The target was the PucR C-terminal helix-turn-helix domain-containing protein from Rhodococcus.

Target sequence: MPEFADVSVVVGELGSGVDGFRRSHMEARAVERIVRLRADQPHITCAHEDVALEVLLLADPDAAAGFTSRLLGPLADDDARTADLRSTLIRYLDMDHSLAKVAAAEHISKNTVTYRVHKALSLCEHPPGASTTNLRAALRVHEWLRDGTTSRPDA

Starting minibinder sequence: MEIVFPKSKEEMDEALEEAKKKPKTRIILAMLDDGTAALVVIGEDEEFDDEVEEEFEKLLEKLQ

Predicted complex (target, then binder):
């Protein structure tokens, strides 16, 4: 069925002149490399400006997986309950720690959001008051690798 | 594997449509702010390698 062919497009950022063109190509190549980590990824368009952080984090995929595993601990477990906790936590971090915005987006109560965030932070033993920069990075790496594969590289 | 330098939006659209005719085609797209673009079209069992990168550089030198 020709019209069901999978096509993926990876795009570098806009540049100027020959050097800009070379950089845009290198950026698109970097995106292509991390897209390949997500086996069975039909029909996507992925621009470097949207995944520049993932490109950097996944430059060494084995190191990225190790970083993620150490930071998330049991929060990385592969079950539906834990996946809900990760989803709620990453959305909480993305929405300025707003319980109301997360509750609305996920169609759950604010009490449920509070429970899931607290439980998720407990599972990864995140220190109270500590920066969430590394935690957010680990969650993005985990989400990238989980979405694309049922067979992970040996870890 | 094919490297395409479309000279217009119409040529870009044609290249994209042609690439969609084959299963699991991957497209690496580089763009300039003046609309200039290069597409590397990679088929299902093809991989980007040093020969392709070298050919891209040769074509890029001709644009100077």
């Amino acid at each position: 069925m020709p019209e069901f062919a999978d096509v993926s497009v990876v795009v570098g950022e806009l540049g100027s002149g020959v050097d800009g063109f070379r950089r845009s190509h290198m950026e698109a190549r970097a995106v292509e490399r991390i897209v390949r980590l997500r086996a069975d990824q039909p029909h996507i368009t992925c621009a470097h400006e949207d995944v520049a952080l993932e490109v950097l984090l996944l430059a060494d995929p084995d190191a990225a997986a190790g970083f993620t595993s150490r930071l998330l601990g049991p929060l990385a477990d592969d079950d539906a309950r834990t996946a809900d906790l990760r989803s709620t936590l990453i959305r909480y971090l993305d929405m300025d720690h707003s319980l109301a915005k997360v509750a609305a987006a996920e169609h759950i109560s604010k009490n449920t959001v509070t429970y899931r965030v607290h439980k998720a932070l407990s599972l990864c033993e995140h220190p109270p008051g500590a920066s969430t920069t590394n935690l957010r990075a680990a969650l993005r790496v985990h989400e990238w690798l989980r979405d694309g594969t049922t067979s992970r590289p040996d870890a | 594997m094919e490297i395409v330098f479309p000279k217009s939006k119409e040529e870009m659209d044609e290249a994209l449509e042609e690439a969609k005719k084959k299963p699991k085609t991957r497209i690496i797209l580089a763009m300039l702010d003046d609309g200039t673009a290069a597409l590397v079209v990679i088929g299902e069992d093809e991989e980007f390698d040093d020969e392709v990168e070298e050919e891209f550089e040769k074509l890029l030198e001709k644009l100077q």

All structures and binding effects described here were predicted by computation, and none was measured.

The predicted annotation for the binder substitutions Leu29Glu+Glu57Asp was affinity-reducing, so the starting design remained the parent sequence. Glu29 kept leucine's backbone hydrogen bonds to target Val10 and Gly12, and Asp57 kept the salt bridge to target Arg22. Placing a carboxylate against the target's hydrophobic Val11 may have been costly, although the design did not separate the two substitutions.

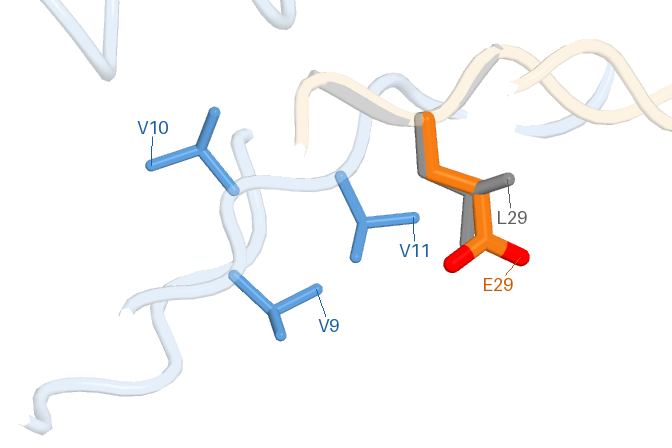
Leu29Glu beside target Val9, Val10 and Val11, with the old side chain in gray, the new one in orange and target residues in blue. In every panel, a dashed line is a polar contact in that particular model; the description keeps to bonds found in a majority of the models.

As long as Lys20Met+Ala30Tyr was included, the binder was expected to fall far short of the parent sequence. Binder Lys20 had rested against target Val7, and Ala30 against target Phe21, Ser24 and His25. The new design could not be placed reliably on the target, perhaps because a tyrosine ring did not fit where a methyl group had sat.

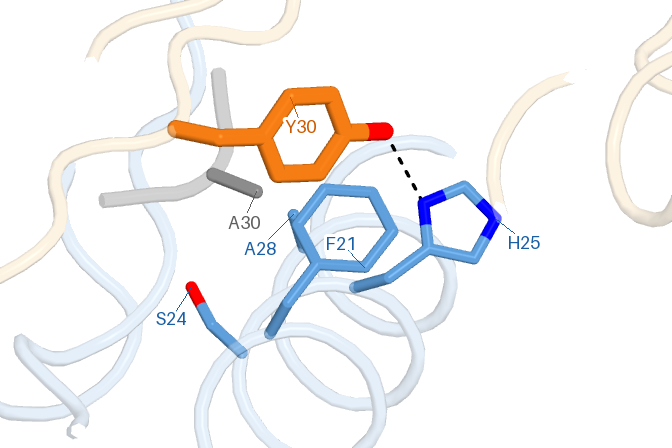
Ala30Tyr with target Phe21, Ser24, His25 and Ala28.

The computed consequence of Arg26Asp+Leu32Ser was greatly weakened binding. In the binder's second strand, Arg26 had formed a salt bridge with target Glu32, while Leu32 had covered the target's Gly15 to Gly17 loop, Gly20 and Phe21. No dependable complex emerged, so repulsion between the acids and loss of hydrophobic cover were only possible explanations.

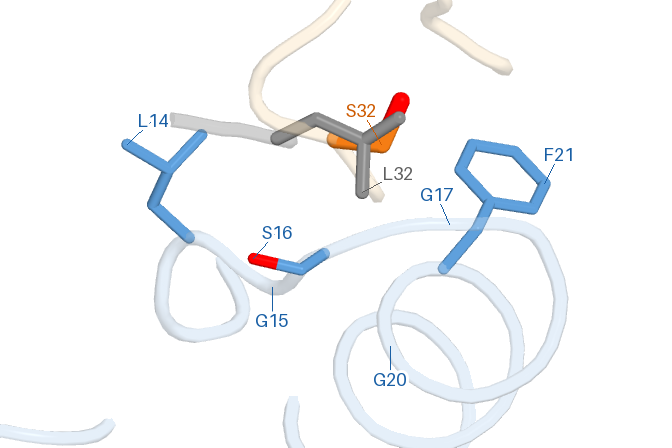
Leu32Ser with target Leu14 to Gly17, Gly20 and Phe21.

By the model's reckoning, Lys20Ile+Leu29Ile+Glu47Leu+Phe48Tyr made a weaker binder than the parent sequence. Ile20 still met target Val7, and Ile29 added contact with target Val9, but Leu47 gave up glutamate's salt bridge to target Arg36. Tyr48 gained a hydrogen bond to target His25 as binder Glu53 lost its own. These polar losses may have outweighed the added packing.

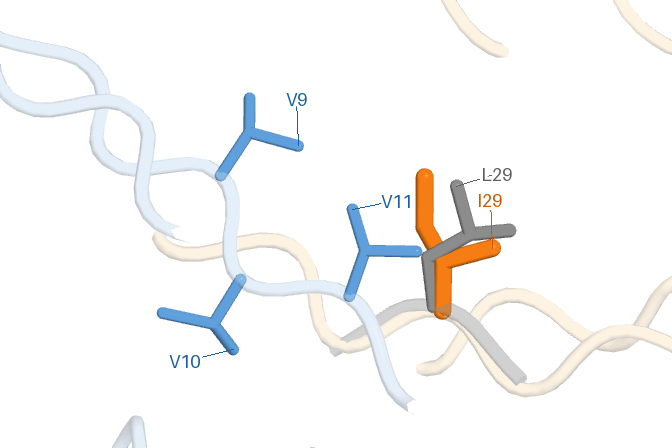
Leu29Ile alongside target Val9, Val10 and Val11.

Ala30Asn+Met31Tyr+Glu47Met+Phe56Ser was a probable severe impairment on the target, according to the prediction. Binder Met31 had lain against target Leu14, with its backbone bonded to target Gly15 and Ser24, and binder Phe56 had leaned on target His25. The new binding arrangement was uncertain. Crowding at positions 30 and 31 was a plausible cause, as was removal of the Glu47 charge or the Phe56 ring.

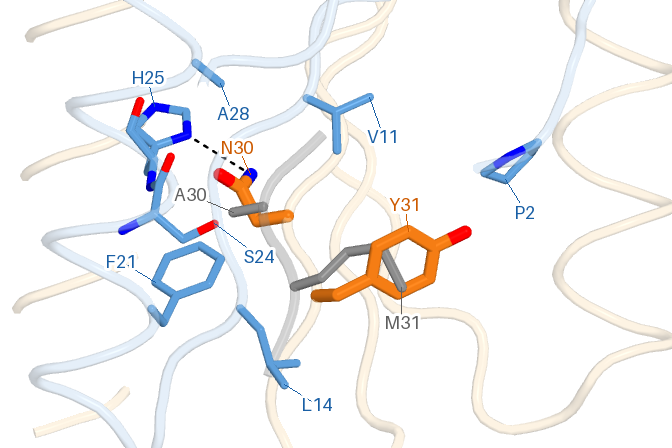
Ala30Asn+Met31Tyr among target Val11, Leu14, Phe21, Ser24, His25 and Ala28.

The modelled outcome of Asp33Asn+Glu57Met+Leu60Phe+Leu63Ala was a less stable complex. Asn33 preserved the hydrogen bonds to target Gly15 and Ser16. In the binder's second helix, Met57 traded the salt bridge to target Arg22 for packing against that residue and Phe21, Phe60 no longer touched Arg22, and Ala63 fell short of Phe21. A looser hold on this target helix could have explained the decline.

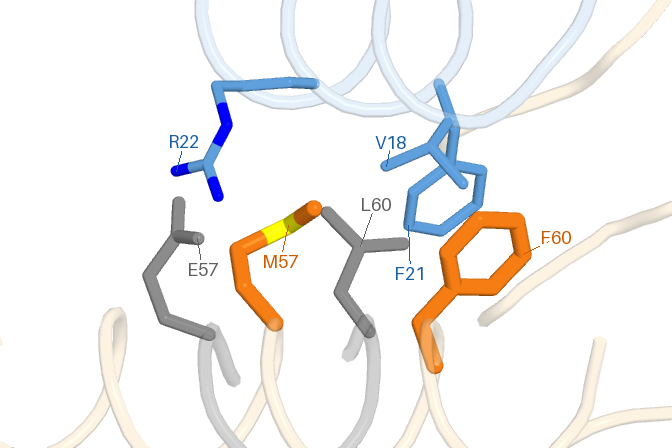
Glu57Met+Leu60Phe with target Val18, Phe21 and Arg22.

Leu29Ile+Phe56Asn was annotated as affinity-reducing in the prediction. Ile29 again reached target Val9 as well as Val11, while Asn56 replaced aromatic packing against target His25 with a hydrogen bond. Elsewhere, binder Phe5 and Thr36 lost contact with target Phe21, and binder Ile28 with target Arg29. The new polar bond may have been poor compensation for the lost nonpolar contact.

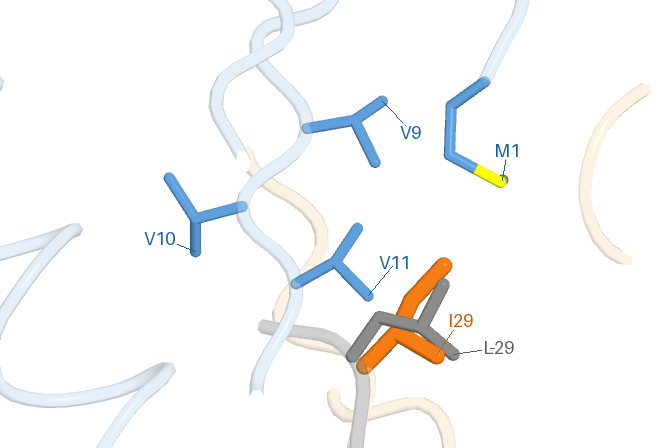
Leu29Ile with target Met1, Val9, Val10 and Val11.

With Met31Tyr+Phe48Lys included, the binder was predicted to underperform the parent sequence by a wide margin. Its position on the target was unresolved, leaving only the old contacts as clues. Tyrosine may have been too bulky for methionine's place beside target Leu14, and lysine brought a positive charge to a site that had faced target His25 and Arg29.

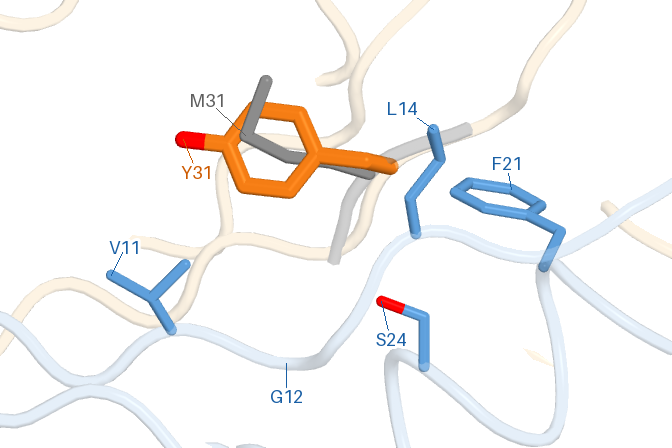
Met31Tyr with target Val11, Gly12, Leu14, Phe21 and Ser24.

The predicted consequence of Arg26Lys+Ile28Trp+Asp33Asn+Glu47Asn was much weaker binding. Binder Ile28 had nestled among target Val10, Ala28, Arg29 and Glu32, a space that tryptophan might have overfilled. Asn47 also lacked the charge that had paired with target Arg36. Neither explanation could be checked, because the design gave no trustworthy bound structure.

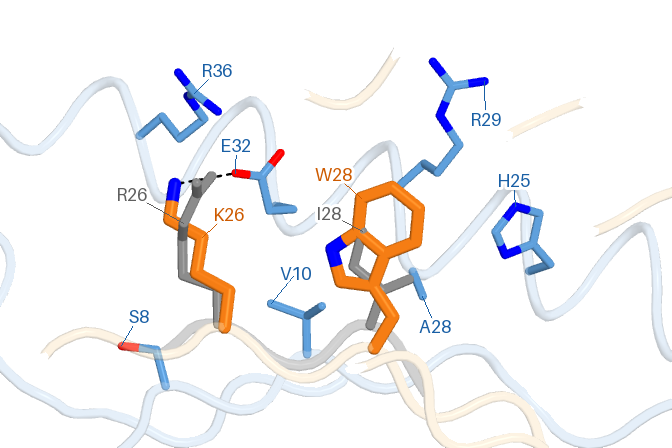
Arg26Lys+Ile28Trp with target Ser8, Val10, Ala28, Arg29, Glu32 and Arg36.

As the model reckoned it, the Pro6Ala+Phe48Val design was a far stronger binder, and it became the parent sequence. Binder position 6 made no lasting target contact as either proline or alanine. Val48 kept phenylalanine's contact with target Arg29 but released His25, while binder Phe56 gained contact with target Phe21 and binder Asp33 with target Ser16. A smaller nonpolar loop residue or a less constrained first strand may have helped the binder settle, but the contacts did not explain so large a gain.

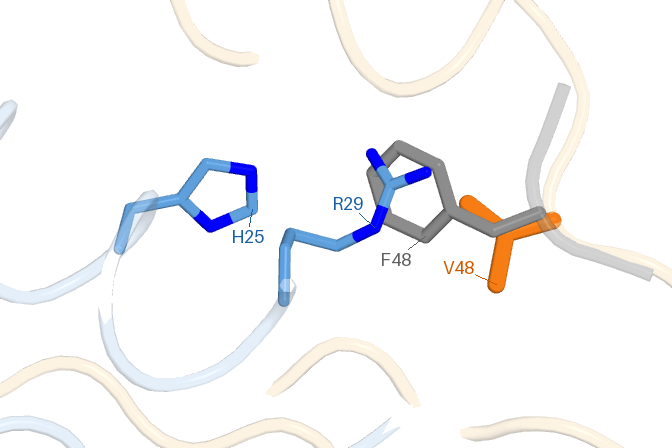
Phe48Val beside target His25 and Arg29.

On the target, Pro23His+Thr25Met+Arg26Ser+Gln64Trp was computed to be a probable impairment. His23 only grazed the target, Met25 added a backbone hydrogen bond to target Asp6, and Trp64 reached target Phe21 as well as Val18. Ser26, however, lost arginine's salt bridge to target Glu32 and its packing against Arg36, suggesting that a short side chain left this site underfilled.

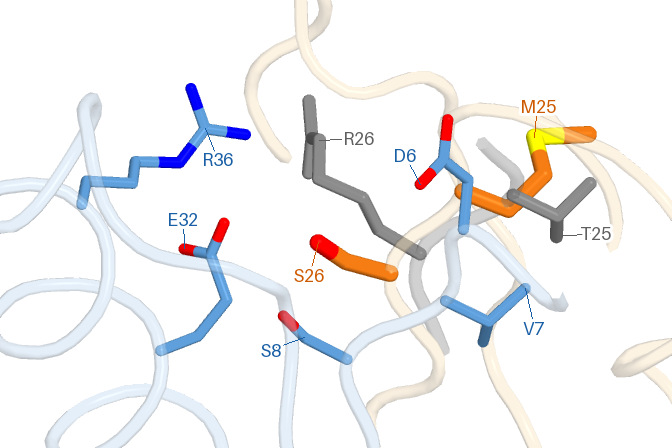
Thr25Met+Arg26Ser with target Asp6, Val7, Ser8, Glu32 and Arg36.

The predicted outcome of Lys20Met+Arg26Met+Glu44Lys+Val52Ile was a more stable complex, and all four substitutions joined the parent sequence. Met26 gave up the salt bridge to target Glu32 but lay across Ser8, Val10, Glu32 and Arg36, removing a positive charge from beside that arginine. Whereas binder Glu44 had made no persistent contact, Lys44 formed a salt bridge with target Asp6 and hydrogen bonds with Ser8 and the Pro42 backbone, while its own backbone bonded to Arg36.

Better charge matching was a likely contributor, though no substitution was tested alone. Ile52 stayed off the target, and Met20 kept the contact with target Val7. Its acceptance here pointed to Ala30Tyr as the trouble in the earlier Lys20Met+Ala30Tyr design.

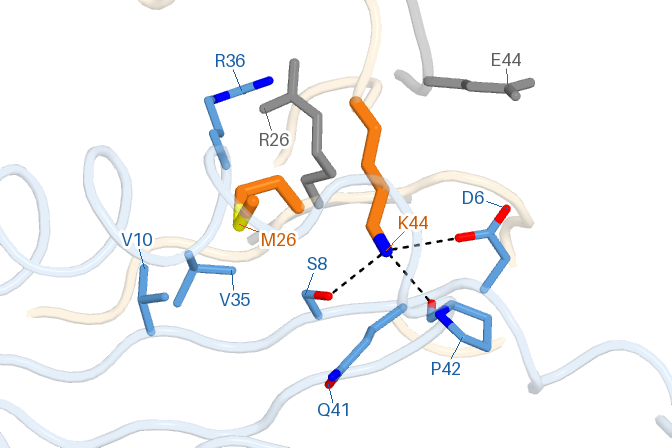
Arg26Met+Glu44Lys with target Asp6, Ser8, Val10, Arg36 and Pro42.

The computed annotation for Ala38Ile+Lys44Arg was affinity-neutral, and the parent sequence was retained. Ile38 touched target Phe21 as alanine had. Arg44 kept the salt bridge to target Asp6, lost the hydrogen bond to Ser8 and gained one to the Gln41 backbone. Either long, positively charged side chain therefore seemed to suit this binder loop.

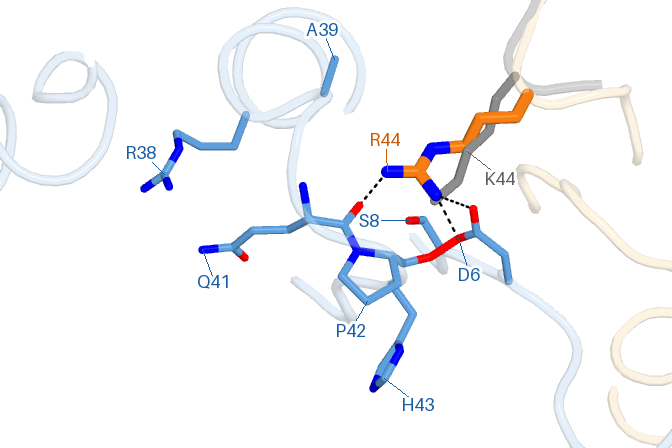
Lys44Arg with target Asp6, Ser8, Gln41 and Pro42.

As long as it carried Leu29His+Phe56Met, the design was expected to bind far more weakly than the parent sequence. His29 retained leucine's backbone bonds and its contact with target Val11, while Met56 held on to target Phe21 and His25 but lost Arg22. Binder Phe5 and Glu53 also lost packing. These modest shifts did not fully explain the drop, although a polar ring beside valine and the missing aromatic at 56 could both have contributed.

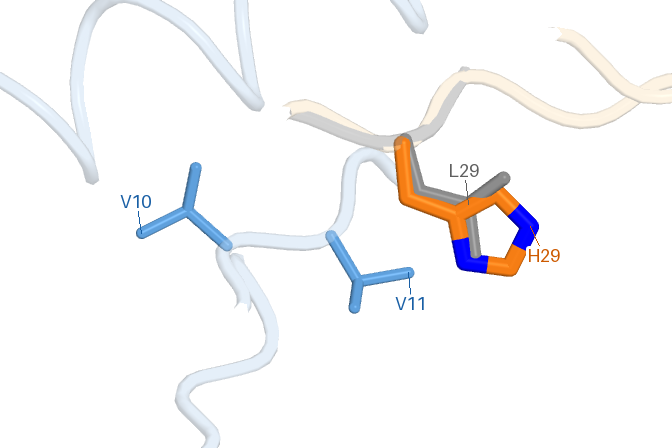
Leu29His next to target Val10 and Val11.

The modelled consequence of Met20Phe+Lys24Gly+Ala37Ser+Ile42Lys was preserved binding, and the substitutions were not carried forward. Phe20 reached target Val9 in addition to Val7, Gly24 kept the backbone bond to target Asp6, and Ser37 only brushed target Phe21. Lys42 gained a salt bridge to target Glu32 but sat near the positive Arg36, so attraction and repulsion may have cancelled.

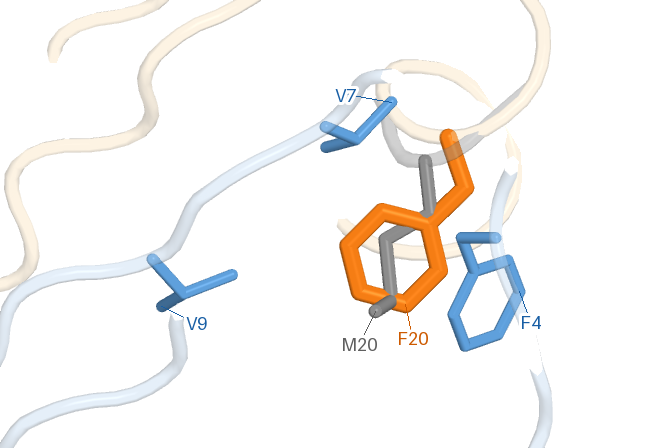
Met20Phe with target Phe4, Val7 and Val9.

By the model's estimate, Lys21Phe+Glu46Asp made about as good a binder as the parent sequence, which stayed in place. Neither residue at binder position 21 engaged the target consistently. Asp46 lost the backbone hydrogen bond to target Arg36, while binder Asp49 and Ile52 took over from Val48 at target Arg29, through a salt bridge and packing respectively. This region seemed able to exchange contacts at little cost.

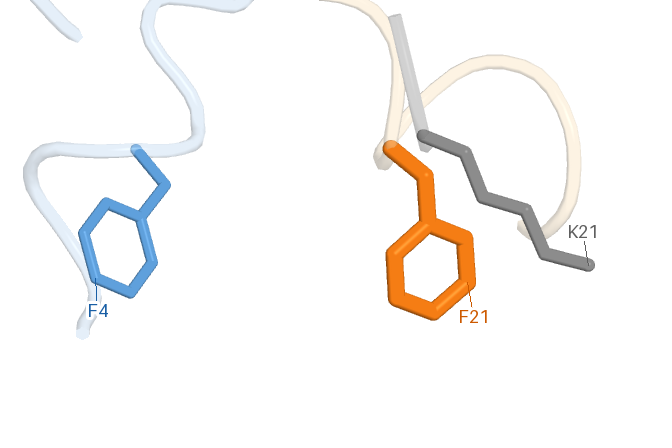
Lys21Phe with target Phe4.

Ile27Gln+Ile28Tyr+Leu32Met+Glu53Leu was predicted to be a likely impairment on the target. Gln27 and Tyr28 kept the isoleucines' partners, but Gln27 put a polar amide against target Val7 and Val9. Met32 shifted from target Gly15 and Ser16 to Gly17 while staying on Phe21. Leu53 lost glutamate's hydrogen bond to target His25 and salt bridge to Arg29. Mismatched polarity at positions 27 and 53 was a reasonable, though untested, explanation.

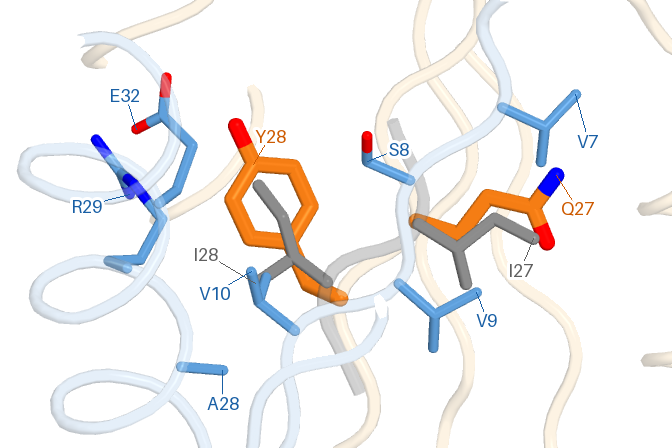
Ile27Gln+Ile28Tyr with target Val7 to Val10, Ala28, Arg29 and Glu32.

The best design overall carried Pro6Ala+Lys20Met+Arg26Met+Glu44Lys+Phe48Val+Val52Ile. It was predicted to bind far better than the starting design, with a confidently modelled interface.

Final sequence: MEIVFAKSKEEMDEALEEAMKKPKTMIILAMLDDGTAALVVIGKDEEVDDEIEEEFEKLLEKLQ

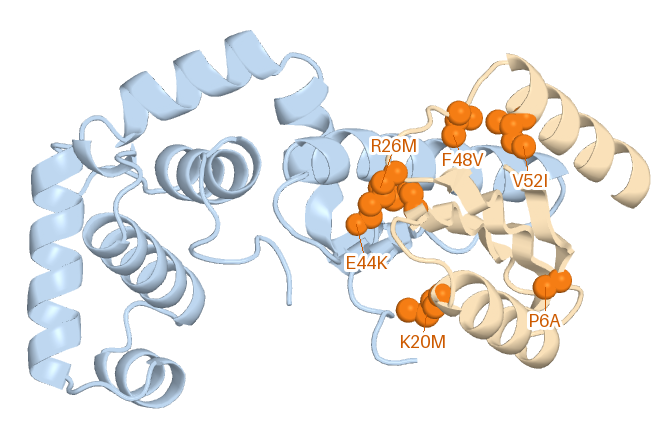
The whole final complex, with the target in pale blue, the binder in pale orange and side chains that differ from the start as orange spheres.

The predictions favored a binder whose residues 24 to 33 ran along target Asp6 to Gly15, held by backbone hydrogen bonds. The preferred side chains on that strand were nonpolar: methionine at 26 and 31, isoleucine at 27 and 28, leucine at 29 and 32, and a small alanine at 30. Binder Phe56, Leu60 and Leu63 gathered around target Phe21. Around this core, the favored design matched charges, with lysine at 44 (or, about equally, arginine) facing target Asp6, and glutamates at 53 and 57 facing target Arg29 and Arg22. A compact valine at 48, together with alanine at 6, accompanied the largest predicted gain.

The predictions disfavored designs with large aromatics at binder positions 28, 30 or 31, polar residues at 27, 29 or 32, short side chains at 26, or any tested replacement of Leu29 or Phe56. Because every design combined several substitutions, these preferences were inferences from combinations, and firmest where the same pattern recurred.